The target is a Txe/YoeB family addiction module toxin from Lactobacillus.

Target sequence: MDLIWTDRAWNEYLTWYSKGESKIVKRINKLIEDIKRHPYTGIGRPEGMQKDSQHRWARRVTHSDRLVYCIEDHRLVIYSCMTHYEGFKNDK

Starting nanobody, numbered sequentially along the chain: QVQLQESGGGLVQAGGSLRLSCAASGILFSTFLAAWYRQTPGKQRERIAIIEPSGRAFYVDSVKGRFTISRDDAKNTMYLQMNSLIPEDTAVYYCNLEKLRPGGITDFWGRGTQVTVSS

Predicted complex (target, then binder):
Amino acid sequence: MDLIWTDRAWNEYLTWYSKGESKIVKRINKLIEDIKRHPYTGIGRPEGMQKDSQHRWARRVTHSDRLVYCIEDHRLVIYSCMTHYEGFKNDK
Amino acid sequence: QVQLQESGGGLVQAGGSLRLSCAASGILFSTFLAAWYRQTPGKQRERIAIIEPSGRAFYVDSVKGRFTISRDDAKNTMYLQMNSLIPEDTAVYYCNLEKLRPGGITDFWGRGTQVTVSS
Repeated sequence: MDLIWTDRAWNEYLTWYSKGESKIVKRINKLIEDIKRHPYTGIGRPEGMQKDSQHRWARRVTHSDRLVYCIEDHRLVIYSCMTHYEGFKNDK
Repeated sequence: QVQLQESGGGLVQAGGSLRLSCAASGILFSTFLAAWYRQTPGKQRERIAIIEPSGRAFYVDSVKGRFTISRDDAKNTMYLQMNSLIPEDTAVYYCNLEKLRPGGITDFWGRGTQVTVSS
């Protein structure tokens, strides 16, 4: 299964790395490997996003951050991995 | 063919300052994360500062407020300004270029430069 990162997701992953959050980077890597084995069950409390037109799913990265993904045409697409950083102030 | 060369290390008294430089050849600096690591004998090499292509910089707590990382991509060079030095800053300092890609990390290392802070 091919792994695809959106620009937002990749920048967020890079931000975790640059901040020195090595445990969070390792957590994200572990979640991705688990998703490849069983996309909708497993670690991180997998949850389908309600009313999402892209049928995306989420797994917990931290208390407040989520790995948002979907499976398209046998591809794993990562949409984000740092939830609410800018949105905390805007309540998105 | 890729070479990273540190300079600016040496002996300095506590409270003093040094500026380290790392010049790259055989590679374009502009697309890499650039970082400084340091190592004392018997310990693992630790990253103390990193700067992204955008200019955004991050530091470990032990150097925050005293050290400043910067980059000049036109000169293929990065710098570490080290102020208010203490004996605990004594180490070999290494420059490092890193590129994260979906398939992994590509990185290059300098040979290191000794910094010694006397009390």

All structures and binding effects here are model predictions, and experiments might show something different.

What does F58T do in the binder's CDR2? It brings a large predicted loss. F58 rests against S18 and K19 on a target helix, whereas the threonine variant has no reliably modelled binding position. A short, branched side chain probably cannot cover the surface that the flat ring does.

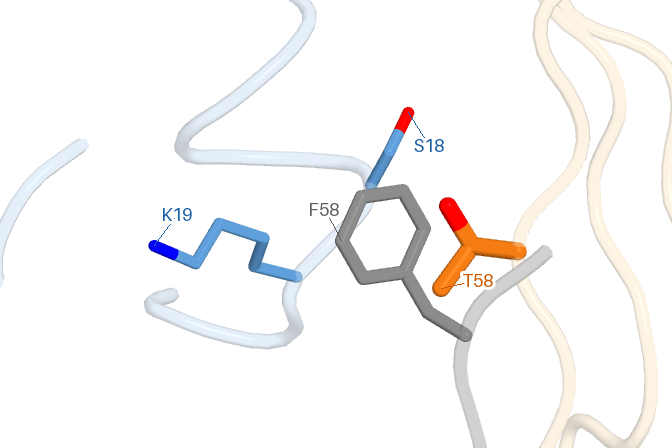
F58T beside target S18 and K19, with the old side chain gray, the new one orange and target residues blue. These views use one predicted model apiece and draw its polar contacts as dashes; the text follows the consensus of the predictions, so the two can differ.

How does the binder fare with F58G+R101K+I105V? It is predicted to bind far worse, and its placement becomes uncertain. Glycine removes the ring from target S18 and K19. In CDR3, lysine replaces an arginine that grazes target W10, and valine shortens the side chain lying against target Y17. Losing the ring is a plausible cause, but the three effects cannot be separated.

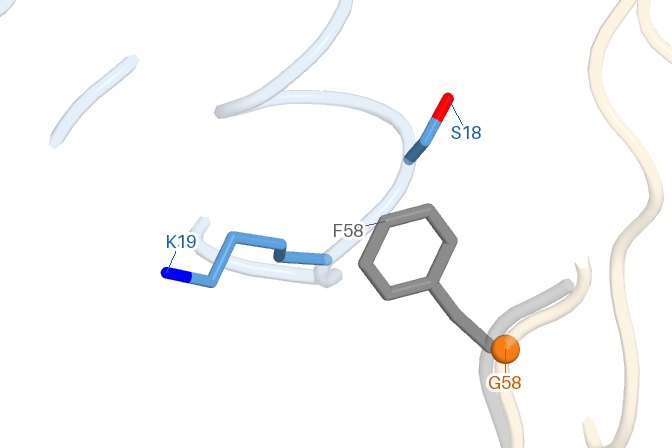
F58G near target S18 and K19, with the variant laid onto the parent's pose.

What comes of E52D+F58L+P102I? The predicted effect is strongly negative, with no dependable complex. Aspartate shortens the CDR2 side chain that hydrogen-bonds to target S18, leucine keeps position 58 hydrophobic but not aromatic, and isoleucine replaces a rigid CDR3 proline that meets target W5 and W10. Any of these could contribute.

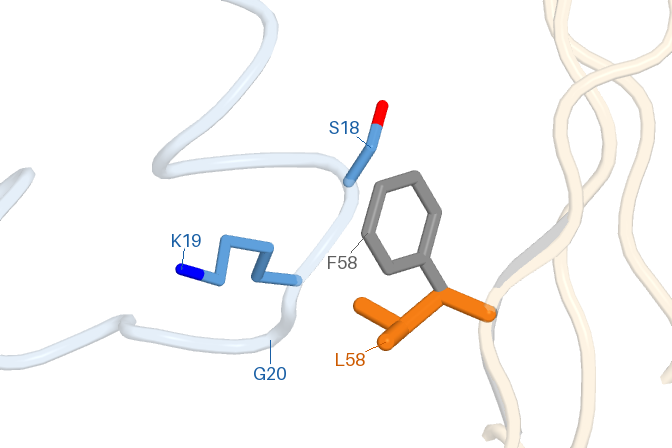
F58L near target S18, K19 and G20, superimposed on the parent's pose.

What happens with I50D, in CDR2? The variant is predicted to bind much worse and finds no clear seat on the target. The parent's I50 sits against target S18. Although serine is polar, pressing a carboxylate into this spot probably costs more in lost water contacts than a hydrogen bond could repay, and it also removes hydrophobic surface.

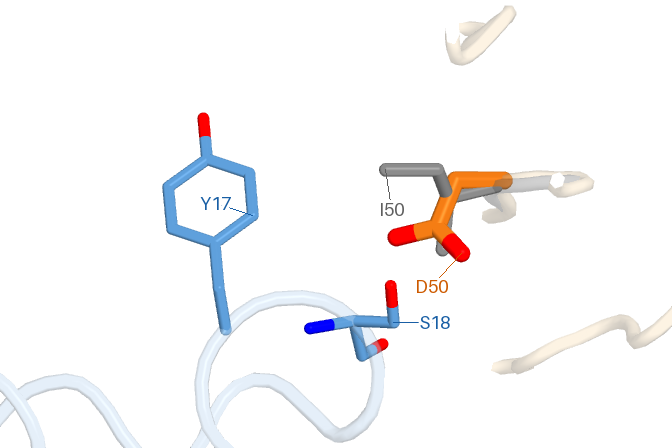
I50D near target Y17 and S18, overlaid on the parent's pose.

How does L100Y affect binding? This CDR3 replacement gives a predicted loss. L100 nestles among the target's aromatic W10, Y13 and Y17, so another ring might seem a natural partner. Yet the tyrosine variant cannot be placed with confidence, which suggests that the space suits a compact aliphatic group better than a long ring with a polar tip.

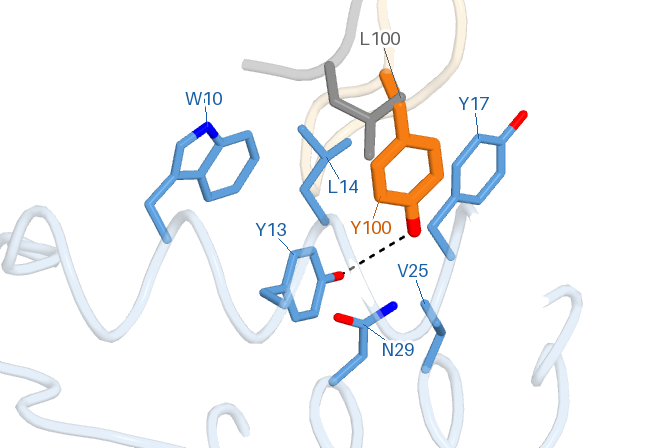
L100Y among target W10, Y13, L14, Y17, V25 and N29.

What about E98I, also in CDR3? The binder is predicted to bind better. E98 both touches target Y17 and hydrogen-bonds to it, while isoleucine keeps only the packing. Farther along the loop, the backbone of binder R101 gains hydrogen bonds to target Y13 and N29, and binder P102 reaches target I32. A nonpolar neighbor may suit the tyrosine ring better than a charge does and let the loop settle differently. This variant becomes the parent.

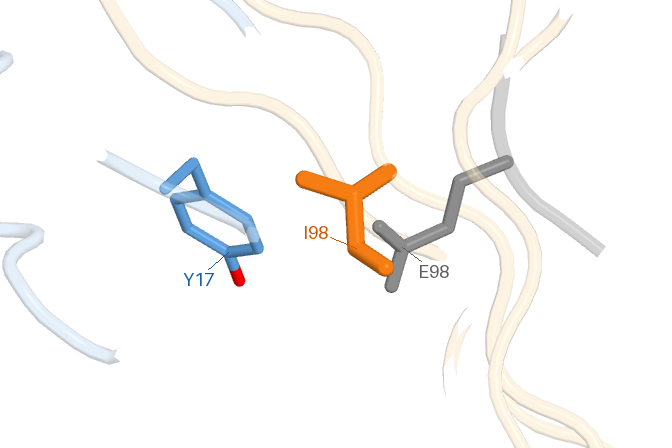
E98I beside target Y17.

Where does E52Q+F58H+G104E lead? Predicted binding is about unchanged, so the parent stays. Q52 trades the glutamate's contact with target S18 for packing on L14 and a hydrogen bond to T15. H58 retains a flat ring against target S18 and also meets K19. In CDR3, G104 brushes target N29, but E104 has no lasting partner. Binder P102 picks up target W5, while the bond from binder R56 to target T15 and both R101 backbone bonds disappear. Gains and losses may cancel.

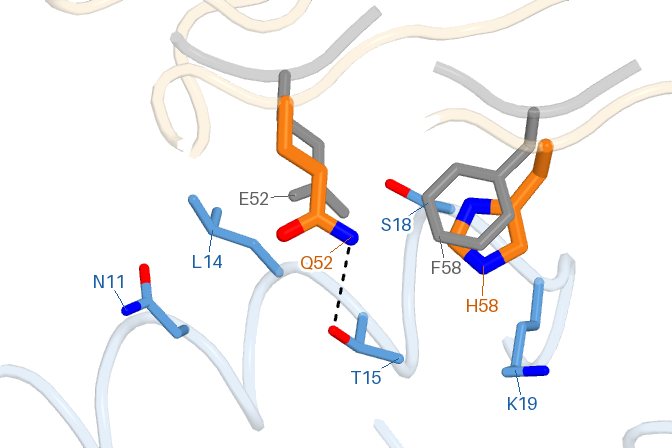
E52Q and F58H with target N11, L14, T15, S18 and K19.

What does F58Y change? Its predicted effect is roughly neutral, and it is not kept. The parent's phenylalanine lies on target S18, and tyrosine covers both S18 and K19. Elsewhere, binder R56 loses its bond to target T15 and binder P102 leaves target I32. Set beside threonine's result, this suggests that the ring is what matters, with the hydroxyl merely tolerated.

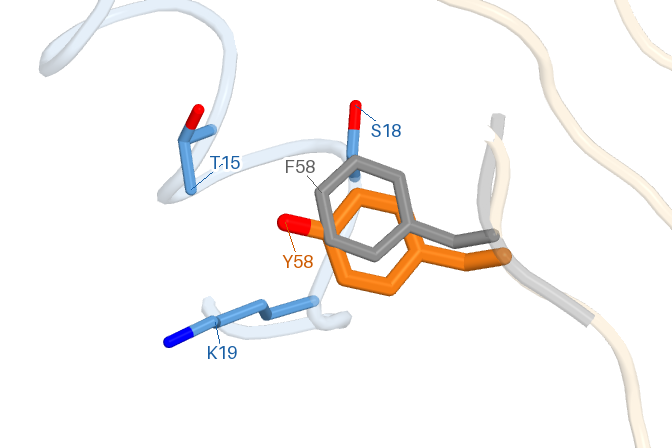
F58Y next to target T15, S18 and K19.

How does CDR3 respond to I98E+L100P+P102S? There is a large predicted loss, and the binding arrangement is no longer well defined. Glutamate returns beside target Y17, undoing the earlier gain. Proline replaces a leucine that now touches target Y13, L14, Y17 and V25, and serine replaces the proline against target L3 and I32. Together they reduce hydrophobic surface and move a backbone constraint, though their individual costs are unknown.

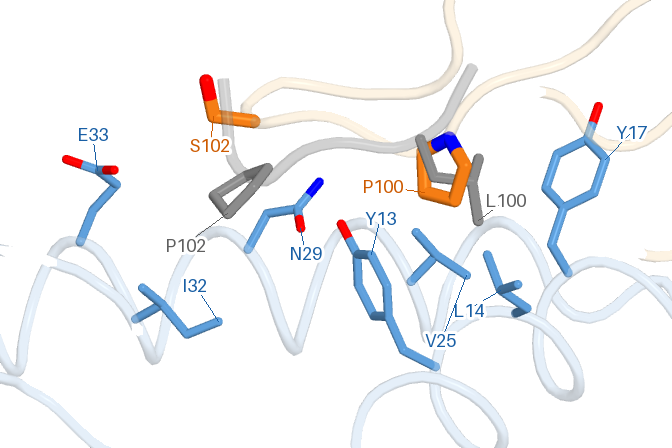
L100P and P102S, laid onto the parent's pose, near target Y13, L14, Y17, V25, N29, I32 and E33.

What is the result of E52Q+S54N+I105E? It is a predicted gain. Where E52 engages only target S18, Q52 packs against L14 and hydrogen-bonds to its backbone, as well as to T15 and S18. An amide can both donate and accept hydrogen bonds, which may suit this polar stretch of helix. Nearby in CDR2, N54 just reaches target N11, whereas S54 has no regular partner.

In CDR3, I105 lies against target Y17, V25 and K26, but E105 only skims Y17. Binder P102 gains target W5, while the R56 bond and the two R101 backbone bonds are lost. Q52 offers an appealing explanation, but it also appears in an earlier neutral combination and is never tested alone. All three replacements pass into the new parent.

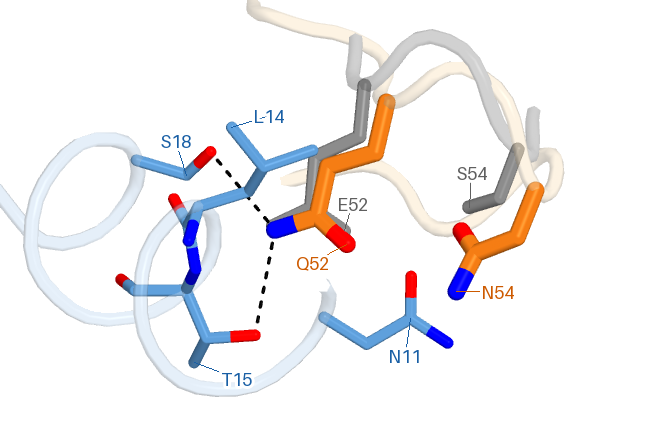
E52Q and S54N alongside target N11, L14, T15 and S18.

What follows from L33N+Q52L+G103N? The variant is predicted to bind far worse, with no trustworthy docking position. Asparagine puts a polar group where L33, in CDR1, meets target L14 and Y17. Leucine at 52 cannot make the glutamine's hydrogen bonds to target L14, T15 and S18. N103 replaces a flexible CDR3 glycine that lightly touches target N29. The first two look chemically mismatched, although neither is isolated here.

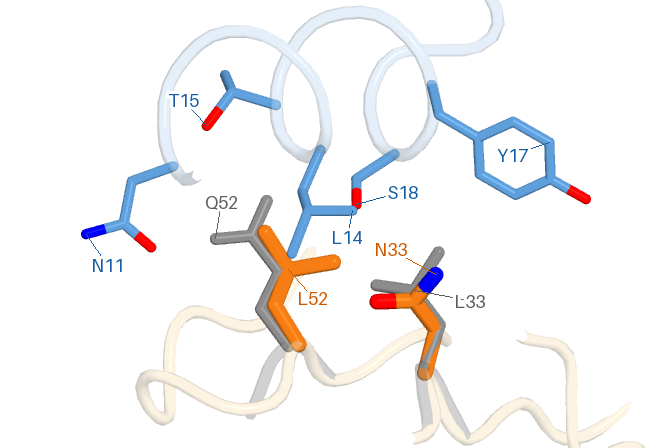
Q52L and L33N near target N11, L14, T15, Y17 and S18, superimposed on the parent's pose.

What does G103D do on its own? Predicted binding stays much the same, and the parent is retained. The glycine's faint contact with target N29 gives way to an aspartate with no consistent partner. Binder P102 now touches N29, and binder Q52 adds packing on target S18. Position 103 seems peripheral enough to accept a charge without benefiting from it.

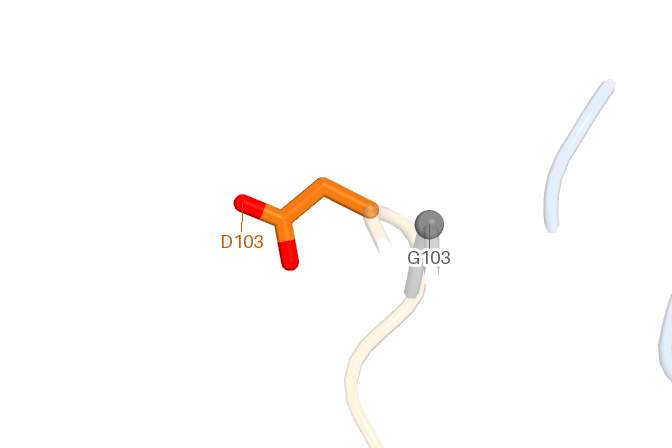
G103D, with no target residue close enough to be drawn.

How does Q52G+F58L+R101Y turn out? The predicted effect is heavily negative, and the complex is left uncertain. Glycine erases the side chain bonded to target L14, T15 and S18, while leucine again removes the ring over S18 and K19. Tyrosine replaces an arginine that has only slight contact with target Y13. Weakening two CDR2 contacts at once could explain the result, but a role for Y101 cannot be excluded.

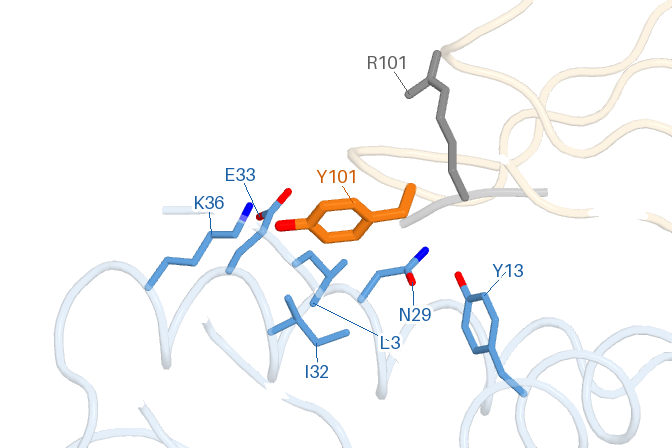
R101Y near target L3, Y13, N29, I32, E33 and K36.

What is the effect of L33K? It produces a large predicted loss, with no convincing placement of the binder. L33 bridges target L14 and Y17, which lie about a helical turn apart. Lysine has a hydrocarbon stem, but its charged tip probably fits poorly against this largely nonpolar patch. This single replacement supports the idea that position 33 needs a hydrophobic side chain.

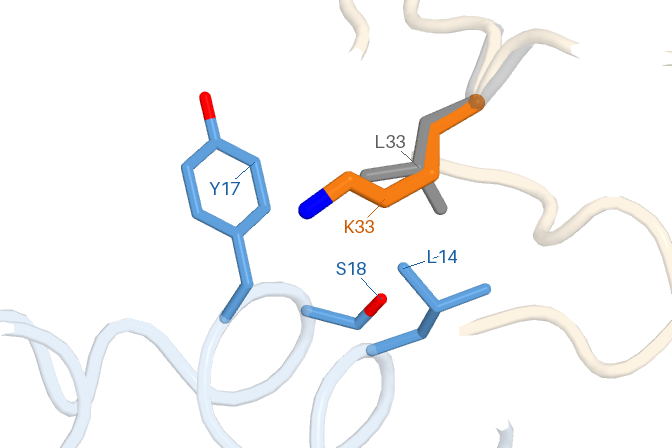
L33K near target L14, Y17 and S18, overlaid on the parent's pose.

And P53R+F58N+I98L? This combination is predicted to bind much worse, and its orientation on the target is unresolved. Arginine replaces a compact CDR2 proline touching target L14, asparagine removes the ring from target S18 and K19, and leucine changes the branching next to target Y17. The result fits the pattern at position 58, so it says little about whether R53 or L98 would be tolerated alone.

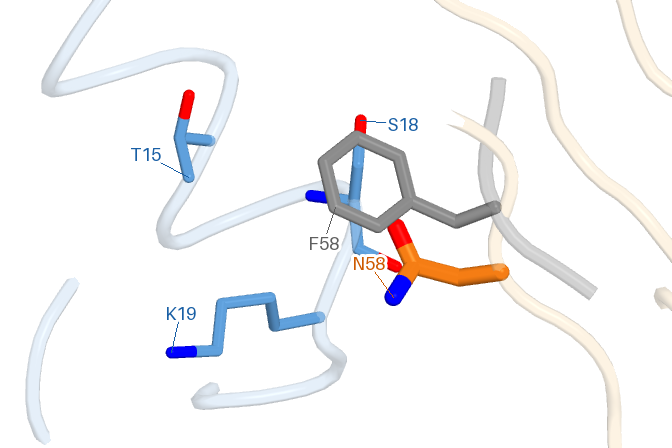
F58N beside target T15, S18 and K19.

What does T31R bring to CDR1? It makes essentially no difference to predicted binding and is set aside. Neither threonine nor arginine keeps contact with the target, so the added length and charge appear to find nothing to engage.

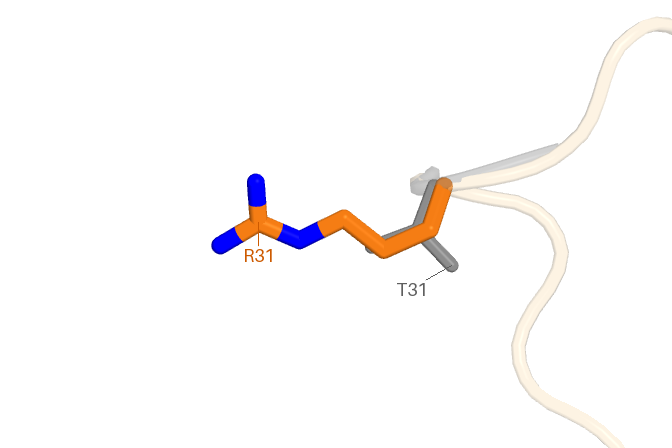
T31R, with no target residue within drawing range.

What happens when CDR1 carries L28I+F29V+T31R? The predicted effect is positive, and all three are carried forward. None of these positions touches the target consistently, before or after, so contacts do not explain the gain. Since T31R alone is neutral, the benefit probably involves I28, V29 or both, perhaps together with R31. A change in the loop's shape is one possibility.

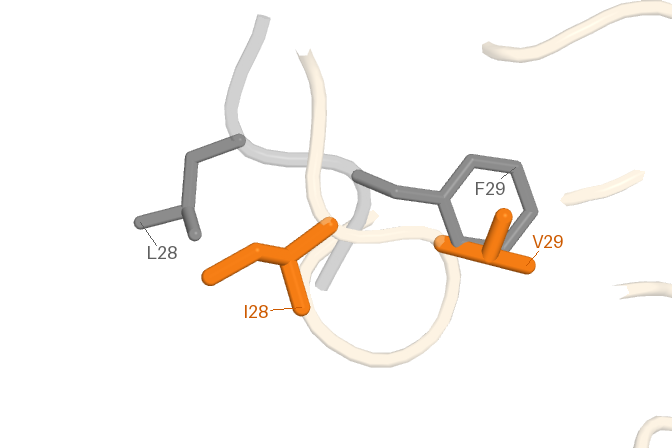
L28I and F29V, with no target residue near enough to be drawn.

How does F58Y fare in this parent? Predicted binding is again about level, and phenylalanine stays. F58 now spans target T15, S18 and K19. Tyrosine keeps the latter two, while binder Q52 adds packing on S18. In two backgrounds, then, these aromatic rings appear interchangeable.

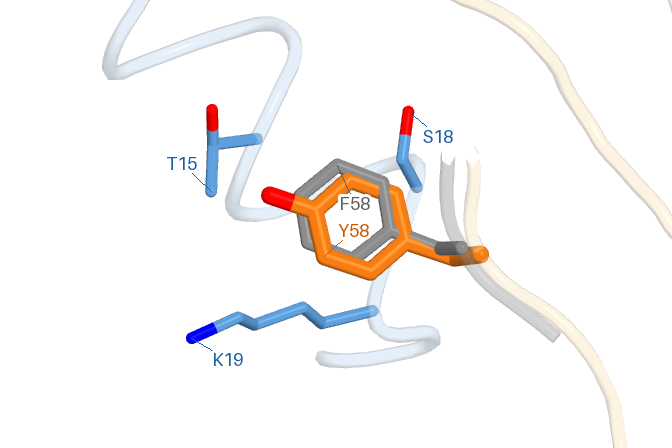
F58Y with target T15, S18 and K19.

The best design overall combines L28I+F29V+T31R+E52Q+S54N+E98I+I105E. It is predicted to bind far better than the starting nanobody, and its interface is modelled with confidence.

Final sequence: QVQLQESGGGLVQAGGSLRLSCAASGIIVSRFLAAWYRQTPGKQRERIAIIQPNGRAFYVDSVKGRFTISRDDAKNTMYLQMNSLIPEDTAVYYCNLIKLRPGGETDFWGRGTQVTVSS

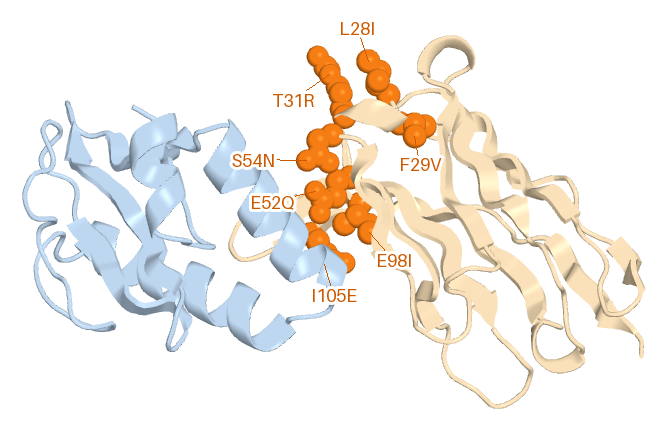
The whole final complex, with the target pale blue, the binder pale orange and side chains that differ from the start as orange spheres.

So what does this target want from a binder? The predictions favor hydrophobic cover for the helix face bearing target Y13, L14 and Y17. Binder L33, I98 and L100 supply it with aliphatic side chains, helped by I50 against target Y17 and S18 and P53 against L14. Binder P102 extends the interface to W5 on a target strand.

Around target T15, S18 and K19, the predictions favor a flat aromatic ring at binder position 58, either phenylalanine or tyrosine, with histidine tolerated in one combination. Polar groups complete the final modelled interface: binder Q52 hydrogen-bonds to target T15 and S18, framework R47 to the S18 backbone, and E105 to Y17, though none has its contribution isolated. Binder positions 31 and 103 accept the charges tried there.

The predictions argue against lysine at 33, aspartate at 50, a return to glutamate at 98 and tyrosine at 100. They also argue against giving up the ring at 58, since every variant without it is predicted to bind far worse, although only threonine is tested alone.